# An antibody Fv against a halobacterial ubiquitin-like domain

The surface this antibody covers is mostly loop, with stretches of strand and helix, and it mixes charged side chains with hydrophobic ones. It belongs to a ubiquitin-like domain-containing protein from Halobacteria.

Target sequence: MGERIHVEGTEVPVESGTTVQQLKERLGRDDGELATYEENGEVKVLGDRDIVADAVPEETNIILTDINT

Starting Fv: VH: QVKLQQSGAEFVKAGASVKLSCKTSGYTFTDRFIHWVKQSPGQGLEWIGEIFPGDDSTNYNQKFKGKATLTVDKSSSTAYMHLNSLTSEDSAVYYCTSRNGEDESWGQGTTVTVSS VL: DIELTQSPLSLPVSLGDQASISCTSSQSLFSLKSYSLLHWYLQKPGQSPKLLIYTISTRVSGVPDRFSGSGSGTDFTLKISRVEAADLGIYFCSQEGPKSITFGGGTKLEIK

Computed backbone of the complex, before any changes:
Amino acid sequence: MGERIHVEGTEVPVESGTTVQQLKERLGRDDGELATYEENGEVKVLGDRDIVADAVPEETNIILTDINT
Amino acid sequence: QVKLQQSGAEFVKAGASVKLSCKTSGYTFTDRFIHWVKQSPGQGLEWIGEIFPGDDSTNYNQKFKGKATLTVDKSSSTAYMHLNSLTSEDSAVYYCTSRNGEDESWGQGTTVTVSS
Amino acid sequence: DIELTQSPLSLPVSLGDQASISCTSSQSLFSLKSYSLLHWYLQKPGQSPKLLIYTISTRVSGVPDRFSGSGSGTDFTLKISRVEAADLGIYFCSQEGPKSITFGGGTKLEIK
Repeated sequence: MGERIHVEGTEVPVESGTTVQQLKERLGRDDGELATYEENGEVKVLGDRDIVADAVPEETNIILTDINT
Repeated sequence: QVKLQQSGAEFVKAGASVKLSCKTSGYTFTDRFIHWVKQSPGQGLEWIGEIFPGDDSTNYNQKFKGKATLTVDKSSSTAYMHLNSLTSEDSAVYYCTSRNGEDESWGQGTTVTVSS
Repeated sequence: DIELTQSPLSLPVSLGDQASISCTSSQSLFSLKSYSLLHWYLQKPGQSPKLLIYTISTRVSGVPDRFSGSGSGTDFTLKISRVEAADLGIYFCSQEGPKSITFGGGTKLEIK
């Protein structure tokens, strides 16, 4: 059981207690990528320790951006 | 409402050990990191380490490896910090904190006073 | 290990003044392999620290818009446009990295 979120437009089921770091690892993404999402027209940052299911509403689209290259 | 309730003040002799507690409520205990922070006289803050109750993983500030040990009891939603071999340099206020994103809560702090 | 240096250590002000607090990191908070999040805290007398600014510039809910954070790389600034009595206390910057969290040494905002 888990929430449904999108990562760069692709639906990803996420279990309760999954951290942003764990999500990146599951998706084969680099640790150095910054996770963000939009809420009410504002870009919000997700830290690696944040719990995805609790930090964002269901159906939220998360963007991973390589801020160094 | 997230709440972190810390154990009471400790007055201990140098060389002794102490175990501090941090009882949590208002969120799923396994869903947030718990951090411990030392505030020394003169108000400096030092991160001691963290524990994630979801998988029991820990990560320590190198300065506190061997000094502090972090554990949790999931059945009581309580985090613990054990400090060994106390010296006067360990006299401080110790906080536990828990955060998810912008939602951060701190315990009220536990004062540890180490006498020679 | 990232060190954070705050200046000034003490900032005496009159109410209504602007205040500016600097936090400088010993290395860039953004690198090829990792990044750190830069936060600001206020500790009022007799209280625990309280998160004020999340990730450089995002005000935590309930924080007045007279607080603003900015910066990049190694240099970060917290500004208070019109200091009120409720703003007095000790301000800390903090970096949250993948393997460690560190705090600046603090800046005491106090009345002249």

All structures and outcomes here are model predictions, untested by experiment. H: and L: mark the antibody's heavy and light chains, each numbered sequentially, and residues without a prefix are the target's. Each variant is made from the parent sequence, the best design so far, and its swaps are dropped unless it becomes the new parent.

1. How does L:L37S compare with the parent sequence? It probably underperforms by a wide margin. L:Leu37 in CDR-L1 only grazes Val45 and Gly47, yet with serine the model finds no reliable binding arrangement. Such light contact hardly explains this, so the leucine may also support its own loop.

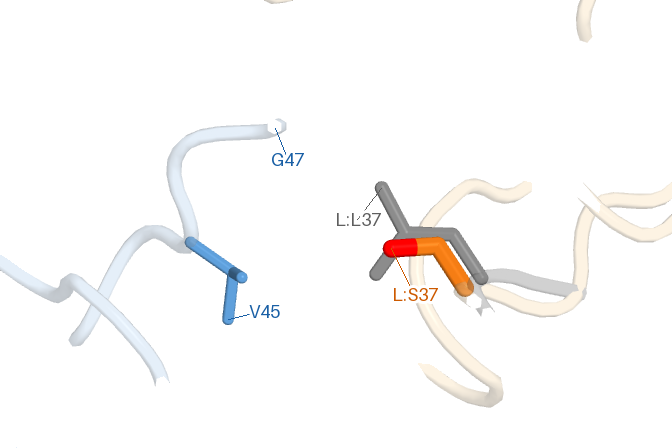
L:L37S beside Val45 and Gly47, with the old side chain gray, the new one orange and target residues blue. The close-ups each come from a single predicted structure, whose polar contacts are dashed; the text goes by what most predictions agree on, which may be fewer bonds.

2. Does the L:G97S variant bind the target more tightly than the parent? No, predicted binding is weaker. Serine keeps the hydrogen bond from this CDR-L3 backbone to Arg49, but H:Glu102 loses its salt bridge with Lys44. The loop may need glycine's conformational freedom.

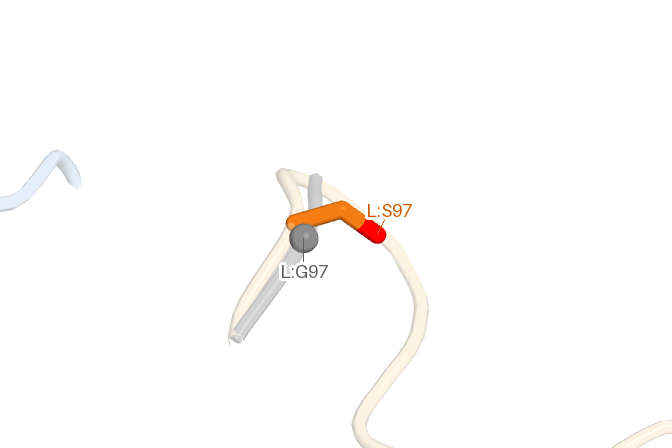
L:G97S, with no target residue near enough to draw.

3. Should H:G101E bind worse than the parent? Yes, it is expected to be far worse. The backbone of H:Gly101 in CDR-H3 hydrogen-bonds to Asp50, whereas the glutamate variant has no dependable modelled complex. A carboxylate here is probably repelled by Asp50 and nearby Asp54.

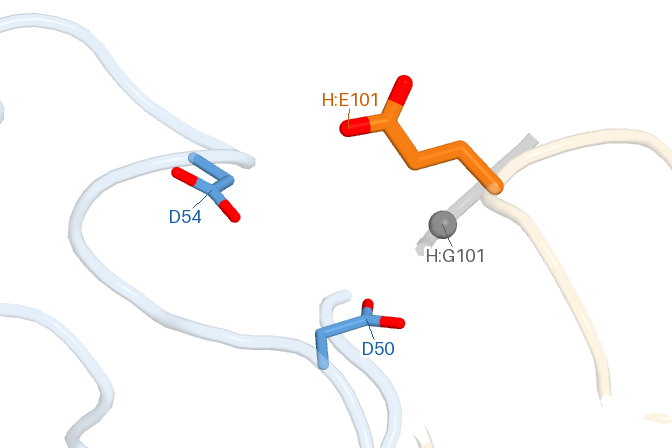
H:G101E with Asp50 and Asp54.

4. Is complex formation favoured or disfavoured by L:E96D? It is strongly disfavoured in the prediction. L:Glu96 in CDR-L3 lies against Arg49 and forms a salt bridge with it, but aspartate yields no convincing complex. The charge is unchanged, which suggests that glutamate's extra reach matters.

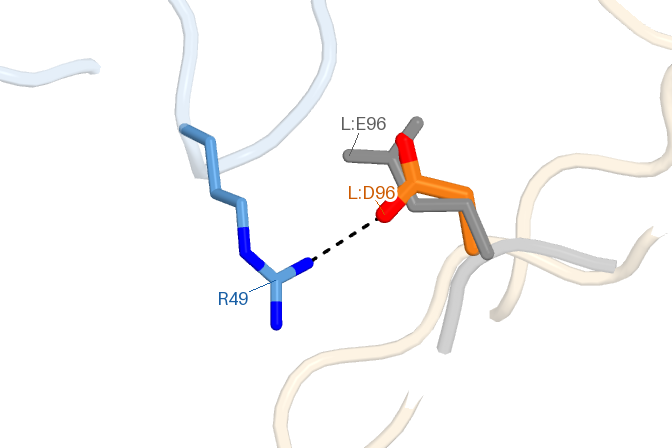
L:E96D with Arg49.

5. How does H:D31L + L:P98D fare against the parent? It probably does much worse, and cannot be placed reliably on the target. Leucine cannot make the hydrogen bond from H:Asp31 in CDR-H1 to Ser16, although it removes a like charge near Asp54. Aspartate replaces the rigid L:Pro98, which brushes Arg49 from CDR-L3. Either swap, or both, could be responsible.

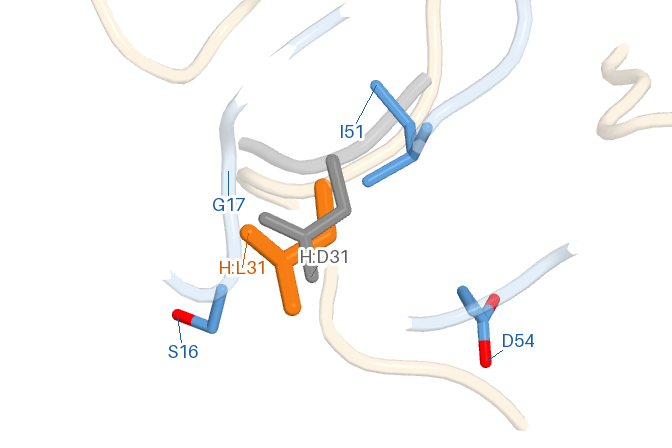
H:D31L with Ser16, Gly17, Ile51 and Asp54.

6. Does L:L32N tighten binding? Yes, the model predicts tighter binding, and this variant becomes the parent sequence. L:Leu32 in CDR-L1 only skims Asn68, while the asparagine's backbone hydrogen-bonds to it. Since the bond uses the backbone, the polar side chain may help indirectly, by letting the loop settle differently.

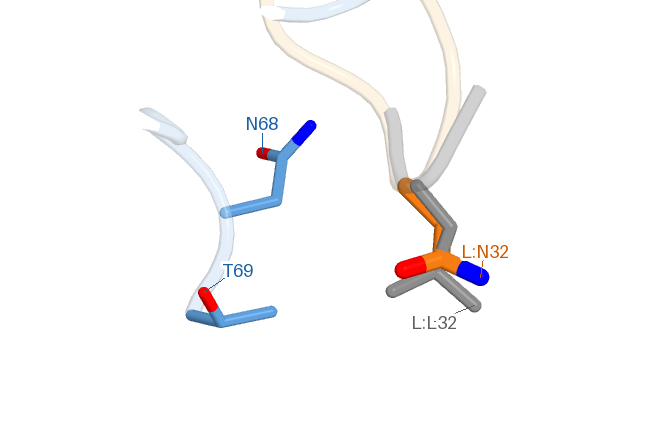
L:L32N with Asn68 and Thr69.

7. Should L:Y35G bind worse than the parent? Yes, far worse by prediction. L:Tyr35 in CDR-L1 hydrogen-bonds to Lys24 and Asp48 and rests against Gly32, Leu34 and Ile67. Glycine offers neither ring nor hydroxyl, which likely explains why no credible complex emerges.

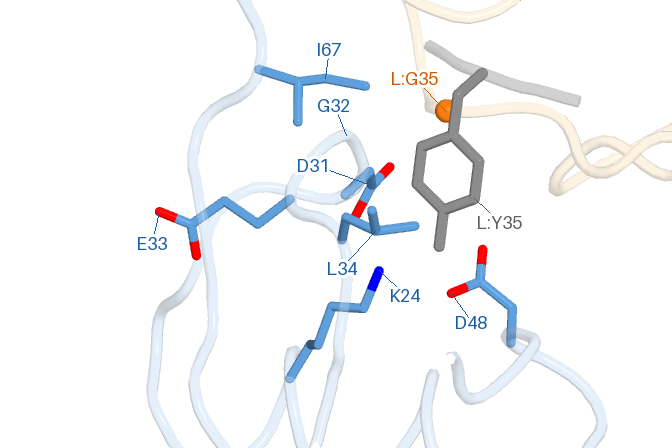
L:Y35G amid Lys24, Asp31, Gly32, Glu33, Leu34, Asp48 and Ile67.

8. Does L:G97Y favour or disfavour the complex? It is predicted to disfavour it. The backbone bond to Arg49 survives, but the antibody shifts on the target. H:Phe33 now meets Thr19, L:Phe30 meets Leu34, and H:Asp55 hydrogen-bonds to Gln22. H:Asp31 leaves both Ser16 and the like-charged Asp54, and a salt bridge from H:Arg99 to Asp50 is lost. With both serine and tyrosine faring worse, this position seems to prefer having no side chain.

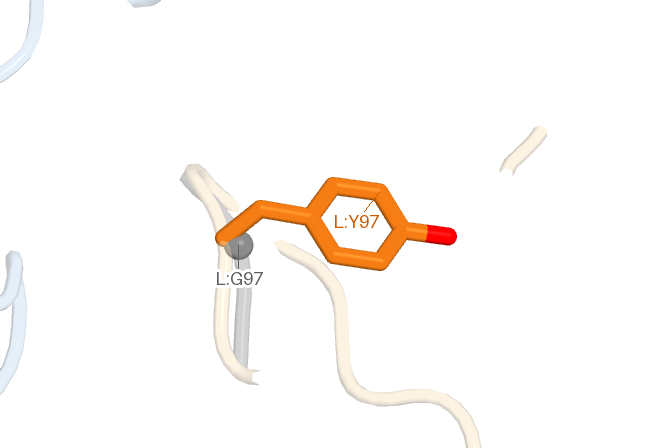
L:G97Y, with the old binder laid onto the new pose and no target residue near enough to draw.

9. How does L:S31Y measure up to the parent? It probably matches it, so the serine stays. Both residues make only slight contact with Asn68 from CDR-L1, suggesting that the ring finds room but nothing useful to hold.

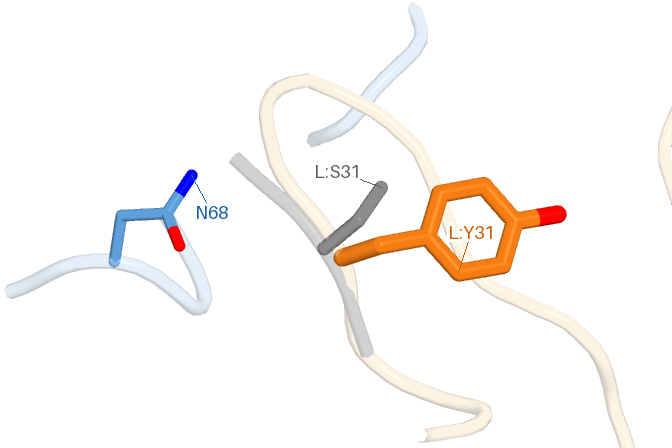
L:S31Y with Asn68.

10. Does the L:L37I variant bind more tightly? No, modelled binding is weaker. Isoleucine keeps the faint contacts with Val45 and Gly47 and trades Leu34 for Leu46. Elsewhere, L:Tyr35 gains contact with Glu33, and the H:Arg99 bridge to Asp50 disappears. Isoleucine costs less than serine did, so both hydrophobic bulk and leucine's particular shape appear to count.

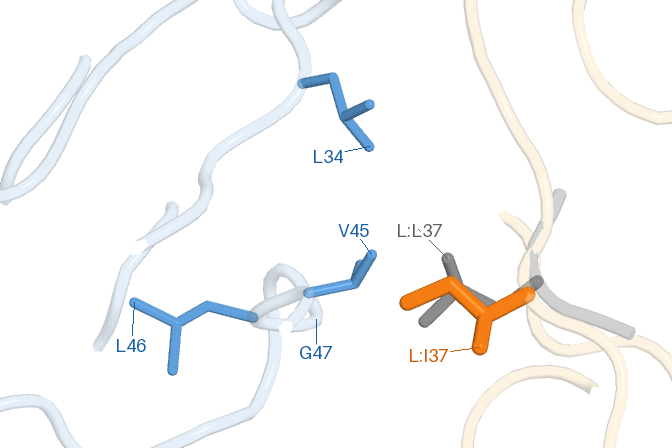
L:L37I with Leu34, Val45, Leu46 and Gly47.

11. Should L:F30Q bind worse than the parent? Yes, a large loss is expected. L:Phe30 in CDR-L1 leans on Ile67, and with glutamine no trustworthy arrangement is found. A flexible polar amide is probably a poor substitute for a ring against this hydrophobic residue.

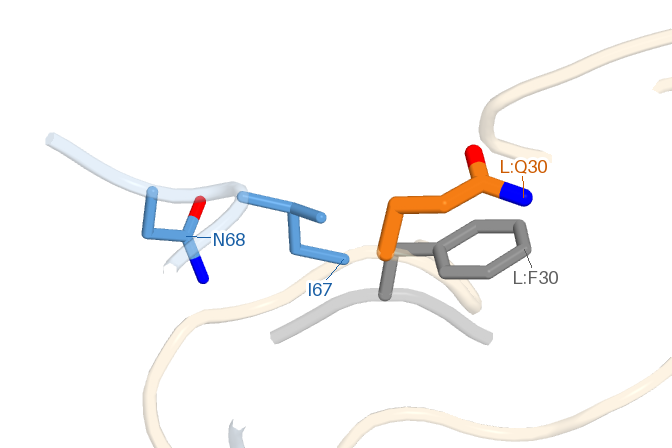
L:F30Q with Ile67 and Asn68.

12. Is complex formation helped or hindered by H:N100H? It is greatly hindered in the model. H:Asn100 in CDR-H3 nestles against Ile51 and hydrogen-bonds to its backbone, whereas histidine lies against Asp54 instead. The bonds from H:Gly101 to Asp50 and from L:Tyr35 to Lys24 also go, though L:Tyr35 gains contact with Glu33. The ring apparently cannot fit where the small amide does.

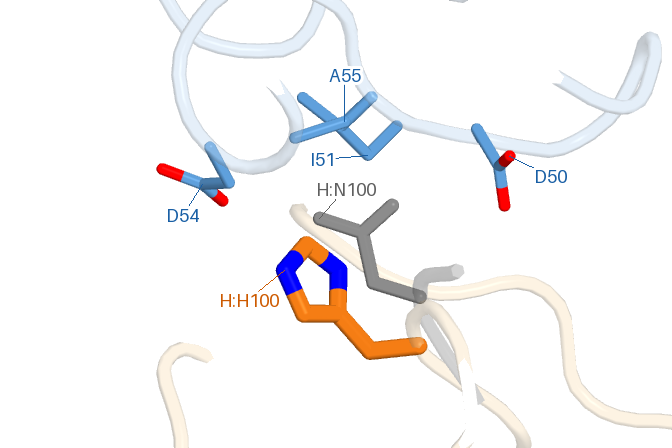
H:N100H with Asp50, Ile51, Asp54 and Ala55.

13. How does L:E96D perform now that the parent carries L:Asn32? It probably falls far short again. The glutamate still holds Arg49 through close contact and a salt bridge, and aspartate again gives no reliable complex. Side-chain length seems to matter in both backgrounds.

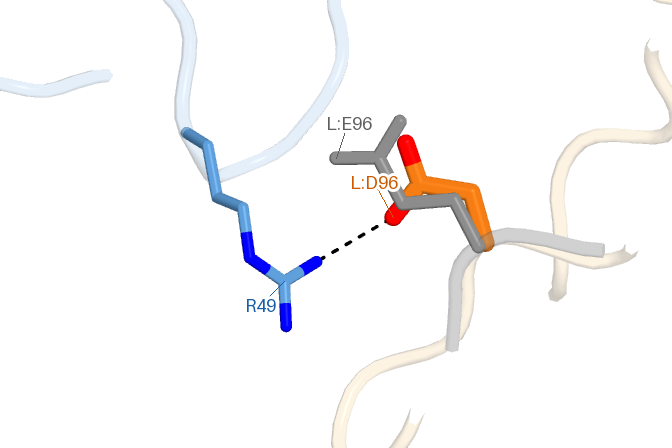
L:E96D in the L:Asn32 background, with Arg49.

14. Does H:G101V + L:K33N bind more tightly than the parent? Yes, by prediction, and both swaps enter the parent sequence. H:Val101 keeps the backbone bond to Asp50 and adds side-chain contact with Asp50 and Ala55. L:Asn33 in CDR-L1 grazes Gly32 and Asn68, as the lysine did. H:Asp31 gains contact with Gly17, while Asp50 loses its salt bridge to H:Arg99 and its hydrogen bond to framework L:Tyr54. Neither swap can be credited alone, but the room for valine suggests that glutamate's problem here was charge or length.

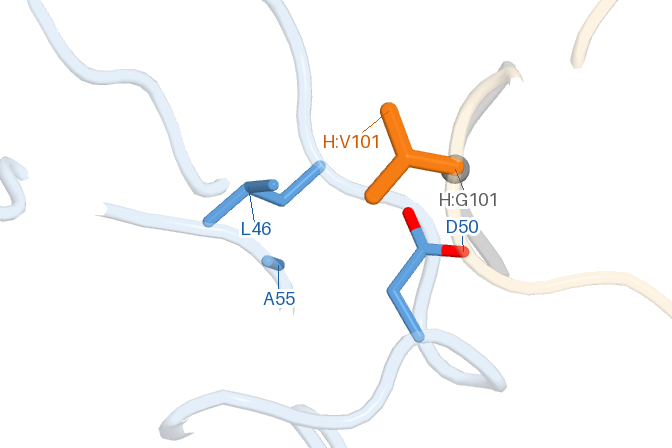
H:G101V with Leu46, Asp50 and Ala55.

15. Should H:D31H bind worse than the parent? No, it should bind better, and it becomes the new parent. Histidine keeps the hydrogen bond to Ser16 and the contact with Gly17, fits against Ser16, and bonds to Asp54 and the Gly17 backbone. Turning a likely repulsion from Asp54 into a hydrogen bond plausibly explains the gain. The leucine tried earlier also removed the charge, but could make no such bonds and came with another swap.

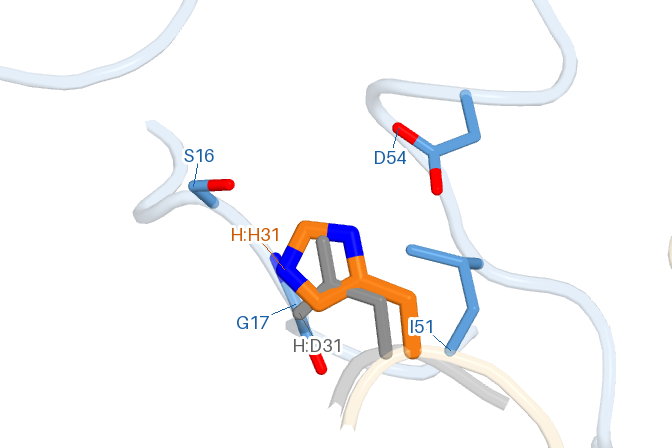
H:D31H with Ser16, Gly17, Ile51 and Asp54.

16. Is the complex favoured or disfavoured by H:G54Q? It is favoured in the prediction, and the swap joins the parent sequence. H:Gly54 in CDR-H2 has no lasting target contact, while glutamine hydrogen-bonds to Gln22 and the Gly17 backbone. Its long, neutral side chain seems to span a gap to these polar groups.

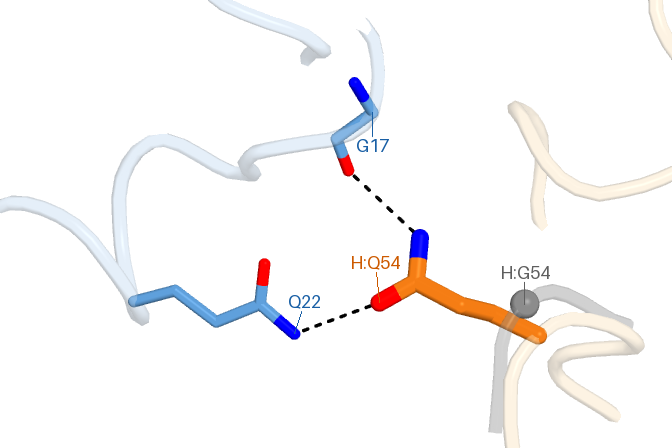
H:G54Q with Gly17 and Gln22.

17. How does L:Y35N compare with the parent? It probably underperforms. Asparagine keeps the hydrogen bond to Asp48 and adds another to the Glu33 backbone, but gives up the ring's contacts with Gly32, Leu34 and Ile67. The loss is milder than with glycine in an earlier parent, suggesting that polar bonds replace only part of what tyrosine provides.

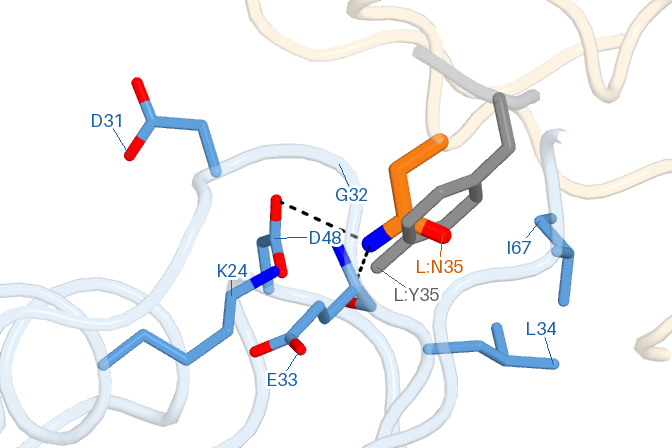
L:Y35N amid Lys24, Asp31, Gly32, Glu33, Leu34, Asp48 and Ile67.

The best design overall is variant 16, carrying H:D31H + H:G54Q + H:G101V + L:L32N + L:K33N. It is predicted to bind far better than the starting Fv, with a confidently modelled interface.

Final Fv: VH: QVKLQQSGAEFVKAGASVKLSCKTSGYTFTHRFIHWVKQSPGQGLEWIGEIFPQDDSTNYNQKFKGKATLTVDKSSSTAYMHLNSLTSEDSAVYYCTSRNVEDESWGQGTTVTVSS VL: DIELTQSPLSLPVSLGDQASISCTSSQSLFSNNSYSLLHWYLQKPGQSPKLLIYTISTRVSGVPDRFSGSGSGTDFTLKISRVEAADLGIYFCSQEGPKSITFGGGTKLEIK

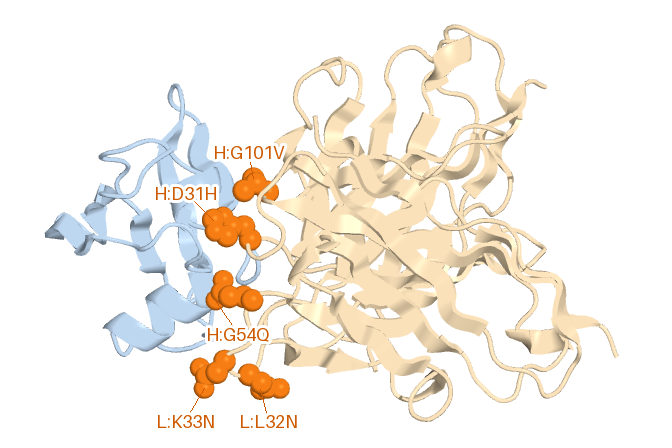
The whole final complex, with the target pale blue, the binder pale orange and side chains that differ from the start as orange spheres.

What does this target want from a binder? The predictions favour surrounding Arg49 with H:Phe33, H:Glu50, a full-length glutamate at L:96 and the backbones of L:Gly97 and L:Pro98. They favour aromatic rings at L:30 and L:35 for the patch around Leu34 and Ile67, with leucine nearby at L:37. CDR-H3 does best with a small amide at H:100 for the Ile51 backbone, and it accommodates valine at H:101 against Asp50 and Ala55. Histidine at H:31 and glutamine at H:54 suit the polar groups of Ser16, Gly17, Gln22 and Asp54. Asparagine is preferred to leucine at L:32, while L:31 tolerates serine or tyrosine.

The predictions argue against placing acidic side chains near Asp50 and Asp54, shortening L:Glu96, enlarging L:Gly97 or H:Asn100, and trading the CDR-L1 rings for polar residues or glycine.